User: How can a nanobody grip a surface that mixes greasy and aromatic side chains with acidic residues, histidines and polar loops? The target is ClpS, the Clp protease adaptor, from Bacteroidota.

Target sequence: MGRNVTRQNPDSHHLADCQNGEERFLILHNDNVNTFDHVIDSLIEICDHDPVQAEQCAFITHHNGKCDVRKGDLETLKPQRDALLNRGLQVTID

Starting nanobody: QLQLVESGGGLVQPGGSLRLSCEASGFAVSSSYMGWYRQAPGKQRELVAYILPLGATNYADSVKGRFTISRDNAKNTVYLQMNSLRPEDTAIYYCAKYGISISGRGPDYWGKGTPVTVSS

Predicted structure:
């Protein structure tokens, strides 16, 4: 699924990133409950999207059924997934 | 009551230009997700372009570089500037508004359409 290429900072103190270097994606799925505004606000606040990016991702999700909204390792993505789930959004890590 | 009224369609030669207008009432285009769709004879309605409240736009590959979606918030109007028209652009063009829910796929509200014919 449309995977964004976002490079993590390779020079921080993160030997664990090298050992866990598999690139994962946080995927937002369409649902029948949430508004565009709620999805957009959640992506800005939790996934650090700028507003234009969040709007586009929400709209892609609406049109295509899902959208990659972040890229990273599990340590980074799990807290974001859990926060989005807590807001009632449908998200997975693939 | 929501209304979308398209205008500006017509007959034009290949290579020509048209500007479609969609005047909205009952809501503000400035805060809405708006799009243009088209339907050629015997085909399904297809997305042409959309414009988001913060100004981001998107285009179907077949029209990218030739068509421009824009809006005039003071006139509550959305435009589709169509340049370098081709016979395959012949269709009824529809203005559309998306609903507030992320659910489903595609717009909730449609205008009646404005026909565009591109032929020599």
């Amino acid at each position: 699924m449309g995977r964004n290429v976002t490079r993590q900072n390779p020079d921080s103190h993160h030997l664990a990133d090298c050992q866990n270097g598999e690139e994962r994606f946080l995927i937002l799925h369409n649902d029948n409950v949430n508004t565009f505004d709620h999805v957009i606000d959640s992506l800005i606040e939790i996934c650090d999207h700028d507003p234009v990016q969040a709007e586009q991702c929400a709209f892609i999700t609406h049109h295509n059924g899902k959208c990659d909204v972040r890229k990273g390792d599990l340590e980074t993505l799990k807290p974001q997934r859990d926060a989005l789930l807590n807001r009632g959004l449908q998200v997975t890590i693939d | 009551q929501l209304q979308l009224v398209e205008s500006g369609g017509g007959l034009v030669q290949p290579g020509g230009s048209l500007r479609l207008s969609c005047e909205a009432s009952g809501f503000a285009v400035s805060s809405s997700y708006m799009g243009w769709y088209r339907q050629a004879p015997g085909k399904q309605r297809e997305l042409v372009a959309y414009i988001l409240p913060l100004g981001a736009t998107n285009y179907a590959d077949s029209v990218k570089g030739r068509f421009t979606i824009s809006r005039d918030n003071a006139k509550n109007t959305v435009y589709l500037q169509m340049n370098s028209l081709r016979p395959e652009d012949t269709a009824i063009y529809y203005c559309a508004k998306y609903g507030i829910s992320i659910s489903g796929r595609g717009p909730d509200y449609w205008g009646k359409g404005t026909p565009v014919t591109v032929s020599s």

Model: It has to cover nonpolar surface while finding partners for any polar groups it buries. At the start, the binder's CDR2 lies along the target's helical stretch from P51 to H63, CDR1 meets target F36 and F59, and CDR3 reaches the target loop around N30 to N34. Numbering is sequential along each chain. Every structure and binding outcome here is computed, not measured.

User: What does S103G do in the binder's CDR3?

Model: It is predicted to improve binding, so this variant becomes the template, the design that further swaps build on and are compared with. Serine rests against target N32, whereas glycine makes a backbone-to-backbone hydrogen bond with target D31. Glycine's flexibility probably permits that pairing.

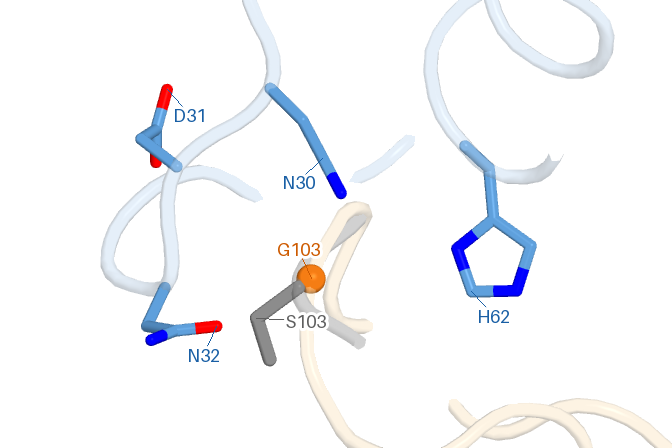
S103G near target N30, D31, N32 and H62, with the old side chain gray, the new orange and target residues blue. Only one of the repeated predictions is pictured each time, with dashes for its possible hydrogen bonds; the text follows the consensus of the predictions, so the two can differ.

User: And I102V, next door?

Model: This is a far poorer predicted binder. Valine keeps the backbone hydrogen bonds to target N34 and H62 and still touches F36 and V39, but loses isoleucine's packing against A58, T61 and H62. One carbon shorter, it apparently cannot span the pocket.

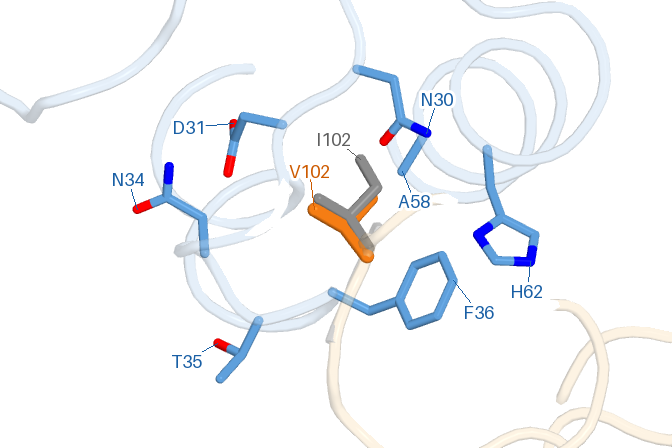
I102V with target N30, D31, N34, T35, F36, A58 and H62.

User: What about L54E in CDR2?

Model: The swap is predicted to impair binding. Leucine covers target P51, V52 and E55, and its backbone hydrogen-bonds to E55. Glutamate retains only the packing against E55, where the neighbouring negative charges probably repel. Binder A56 also leaves target Q56.

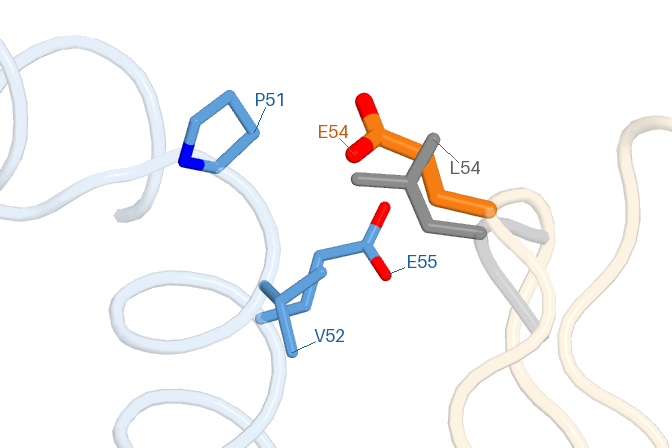
L54E beside target P51, V52 and E55.

User: How does Y33I fare in CDR1?

Model: It makes a poorer predicted binder. Isoleucine still meets target F36 and F59, but lacks tyrosine's contact with I40 and hydrogen bond to D37. The effect seems to spread into CDR3, as binder Y98 loses target H63 and binder I102 loses target D31.

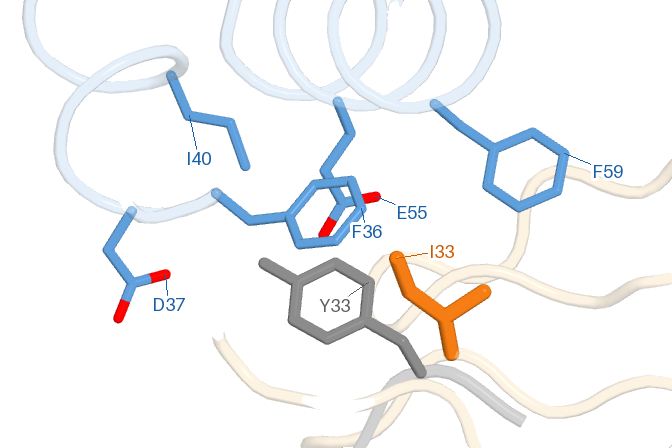
Y33I with target F36, D37, I40, E55 and F59.

User: And Y33L?

Model: Predicted binding is greatly impaired. The variant has no reliable placement on the target, so its contacts cannot explain the result. Together with isoleucine, it suggests that hydrophobicity alone cannot replace this tyrosine.

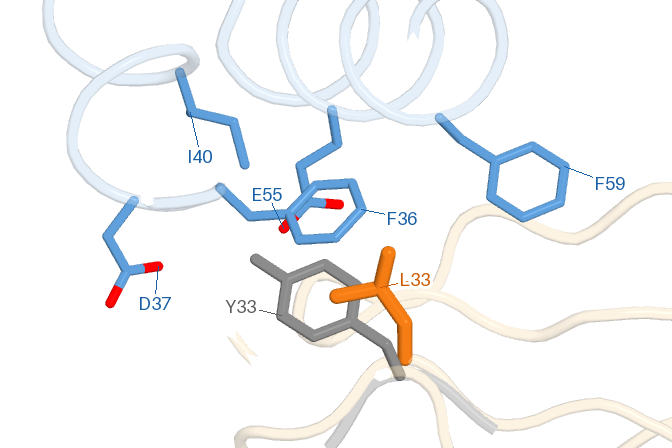
Y33L with target F36, D37, I40, E55 and F59.

User: What happens with Y50R in CDR2?

Model: The result is a much poorer predicted binder, with no trustworthy bound arrangement. The template's tyrosine lies against target F59, and a flexible, charged arginine may be a poor substitute for that aromatic packing.

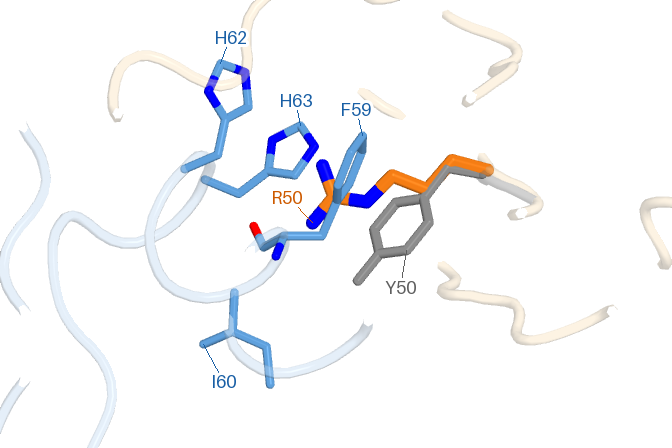
Y50R laid onto the template's pose, near target F59, I60, H62 and H63.

User: Back in CDR3, what about I102K?

Model: Lysine is predicted to impair binding severely, and how this variant would sit is uncertain. Isoleucine nestles among target F36, V39 and A58, so the cost of burying a charge is a plausible cause.

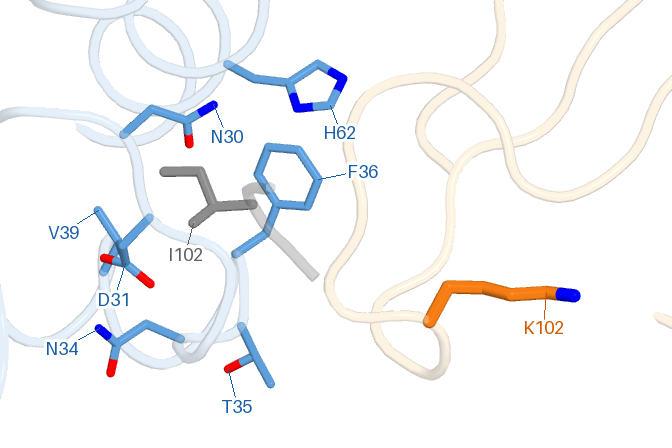
I102K laid onto the template's pose, near target N30, D31, N34, T35, F36, V39 and H62.

User: What does Y50F do?

Model: It gives a poorer predicted binder. Both rings lean on target F59, so the contacts do not explain why removing the hydroxyl matters.

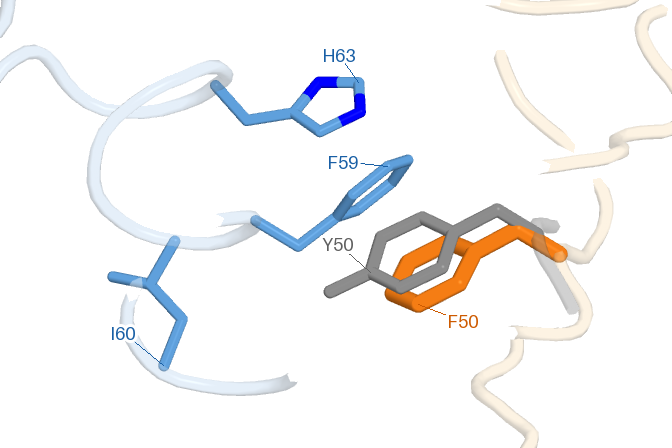
Y50F beside target F59, I60 and H63.

User: And L54W?

Model: Tryptophan is predicted to impair binding greatly, leaving no dependable model of the complex. Its bulky rings may not fit where leucine sits against target P51, V52 and E55.

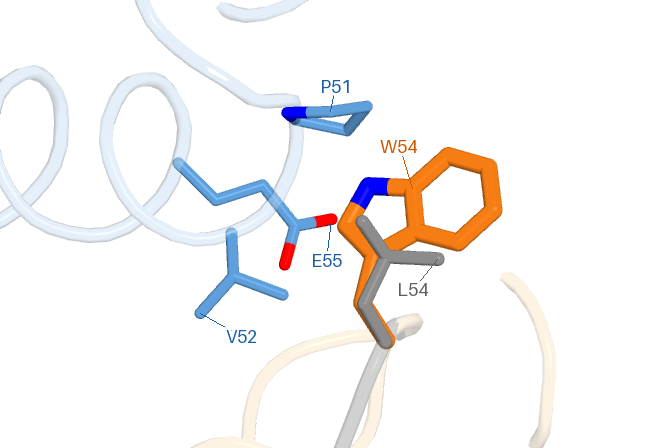
L54W laid onto the template's pose, beside target P51, V52 and E55.

User: How about G99D in CDR3?

Model: That variant is a far poorer predicted binder. Glycine and aspartate both merely graze target F36, so the contacts offer no explanation. The loop may need glycine's small size or backbone freedom.

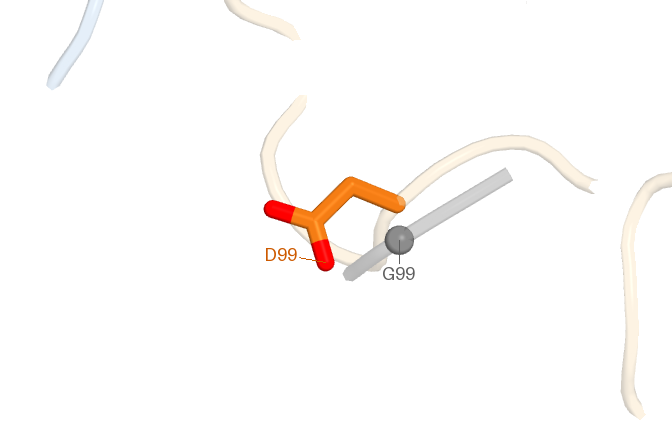
G99D, with no target residue close enough to draw.

User: What does P53L do in CDR2?

Model: It yields a better predicted binder and joins S103G in the template. Proline only brushes target E55, while leucine's backbone hydrogen-bonds to it, plausibly through the amide hydrogen that proline lacks. Binder Y33 also gains a hydrogen bond to that glutamate.

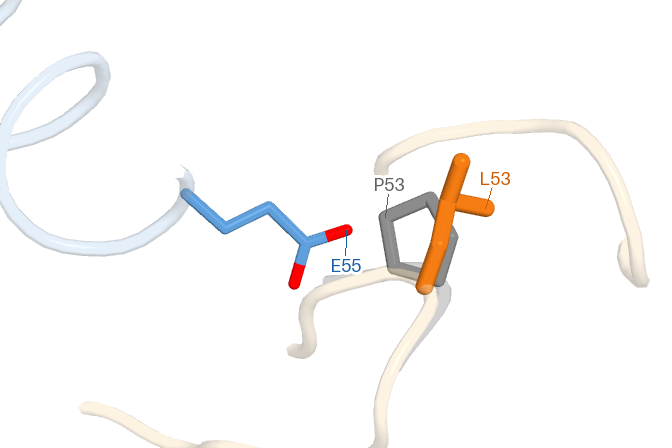
P53L beside target E55.

User: What does Y33I do on this template?

Model: Here it is predicted to impair binding greatly. Isoleucine keeps target F36 and F59 but gives up both the packing and the hydrogen bond with E55. Binder Y50, L54 and A56 lose target H63, V52 and Q56, respectively. New contacts from binder L47 to target F59 and binder I102 to target D31 evidently do not compensate.

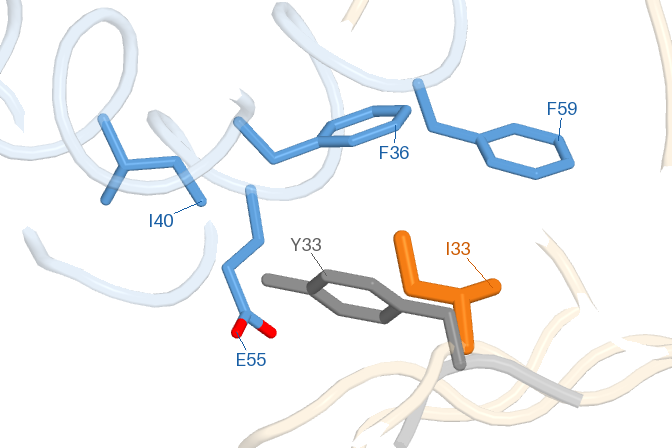
Y33I with target F36, I40, E55 and F59.

User: And S101Y in CDR3?

Model: Predicted binding improves, and this variant becomes the template. Serine only skims target N32, N34, T35 and F36, whereas tyrosine settles against T35. The ring probably covers surface that serine is too small to use.

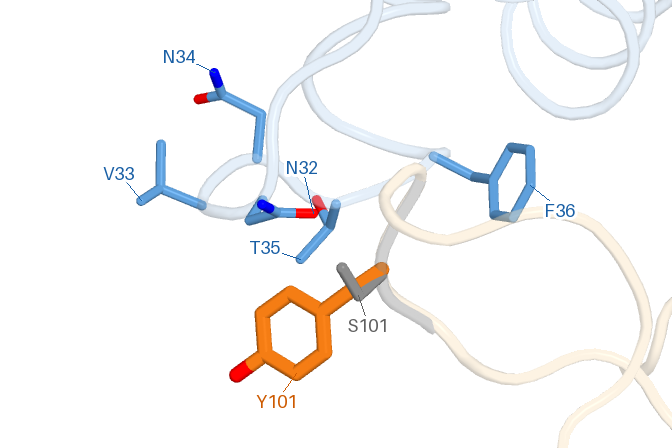
S101Y with target N32, V33, N34, T35 and F36.

User: How does Y33S compare?

Model: It is a poorer predicted binder. Serine retains target F59 but loses F36 and E55, including the hydrogen bond. All the replacements here suggest that tyrosine's combination of ring and far-reaching hydroxyl matters, though side-chain size does not explain their differing penalties.

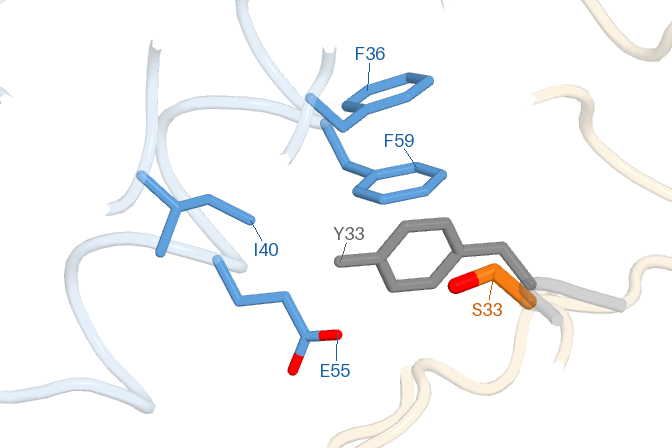
Y33S with target F36, I40, E55 and F59.

User: What about I102Q?

Model: Glutamine is predicted to impair binding sharply. It still touches target F36, V39 and T61 and adds a hydrogen bond to the backbone of A58, while binder L47 picks up target H63. However, packing against target N34, A58 and H62 disappears, as does a backbone hydrogen bond to N30. One new polar bond apparently cannot repay the loss of a snug nonpolar fit.

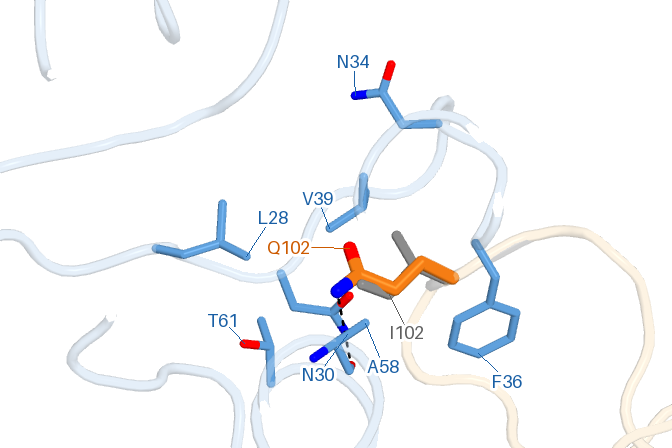
I102Q with target L28, N30, N34, F36, V39, A58 and T61.

User: And Y98V in CDR3?

Model: Valine makes a poorer predicted binder. It keeps target F59 and H62 and adds F36, but loses tyrosine's packing and hydrogen bond with H63. Binder Y50 also loses that histidine, although binder G103 gains a backbone hydrogen bond to target H62. Uncovering target H63 probably outweighs the gains.

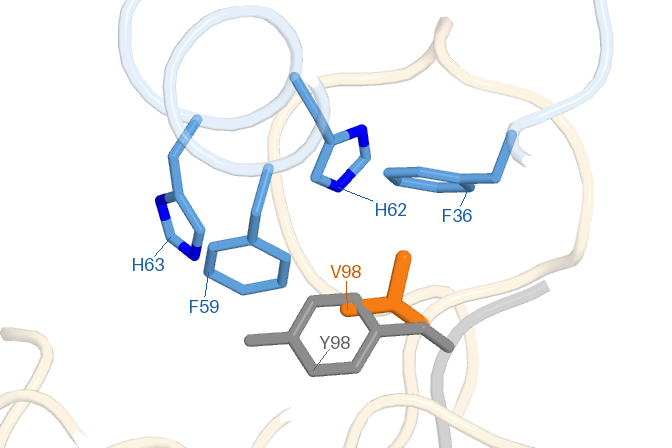
Y98V with target F36, F59, H62 and H63.

User: Which design comes out best overall?

Model: The template carrying S103G+P53L+S101Y. It is a far better predicted binder than the start, and its interface is modelled with confidence.

Final sequence: QLQLVESGGGLVQPGGSLRLSCEASGFAVSSSYMGWYRQAPGKQRELVAYILLLGATNYADSVKGRFTISRDNAKNTVYLQMNSLRPEDTAIYYCAKYGIYIGGRGPDYWGKGTPVTVSS

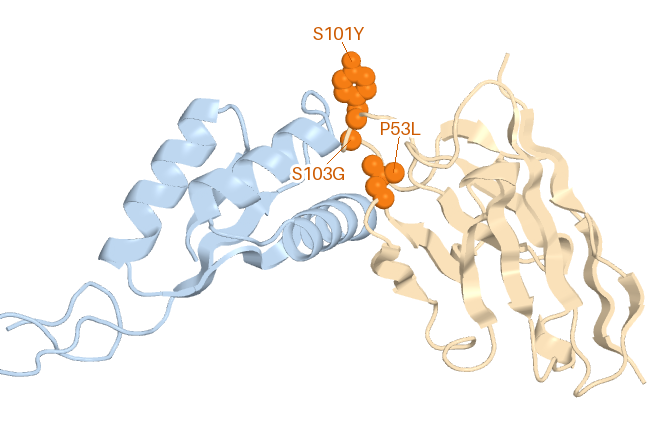
The whole final complex, with the target pale blue, the binder pale orange and side chains that differ from the start as orange spheres.

User: What does this target want from a binder?

Model: The predictions favor closely fitted nonpolar side chains surrounded by hydrogen bonds. Binder I102 fills the pocket lined by target F36, V39, A58, T61 and H62, while binder L54 covers target P51 and V52. The binder's tyrosines at 33, 50 and 98 gather around target F59, with Y33 hydrogen-bonding to target E55 and Y98 to target H63. Another tyrosine, at binder position 101, adds packing against target T35.

They also favor a backbone that can pair with the target's polar groups: glycine at binder position 103 for target D31, and leucine rather than proline at binder position 53 for target E55.

The changes to avoid in the binder, on these predictions, are a shorter, polar or charged residue at 102, an acid or a bulky ring at 54, aspartate in place of G99, and replacement of the tyrosines at 33, 50 and 98, even by phenylalanine at 50.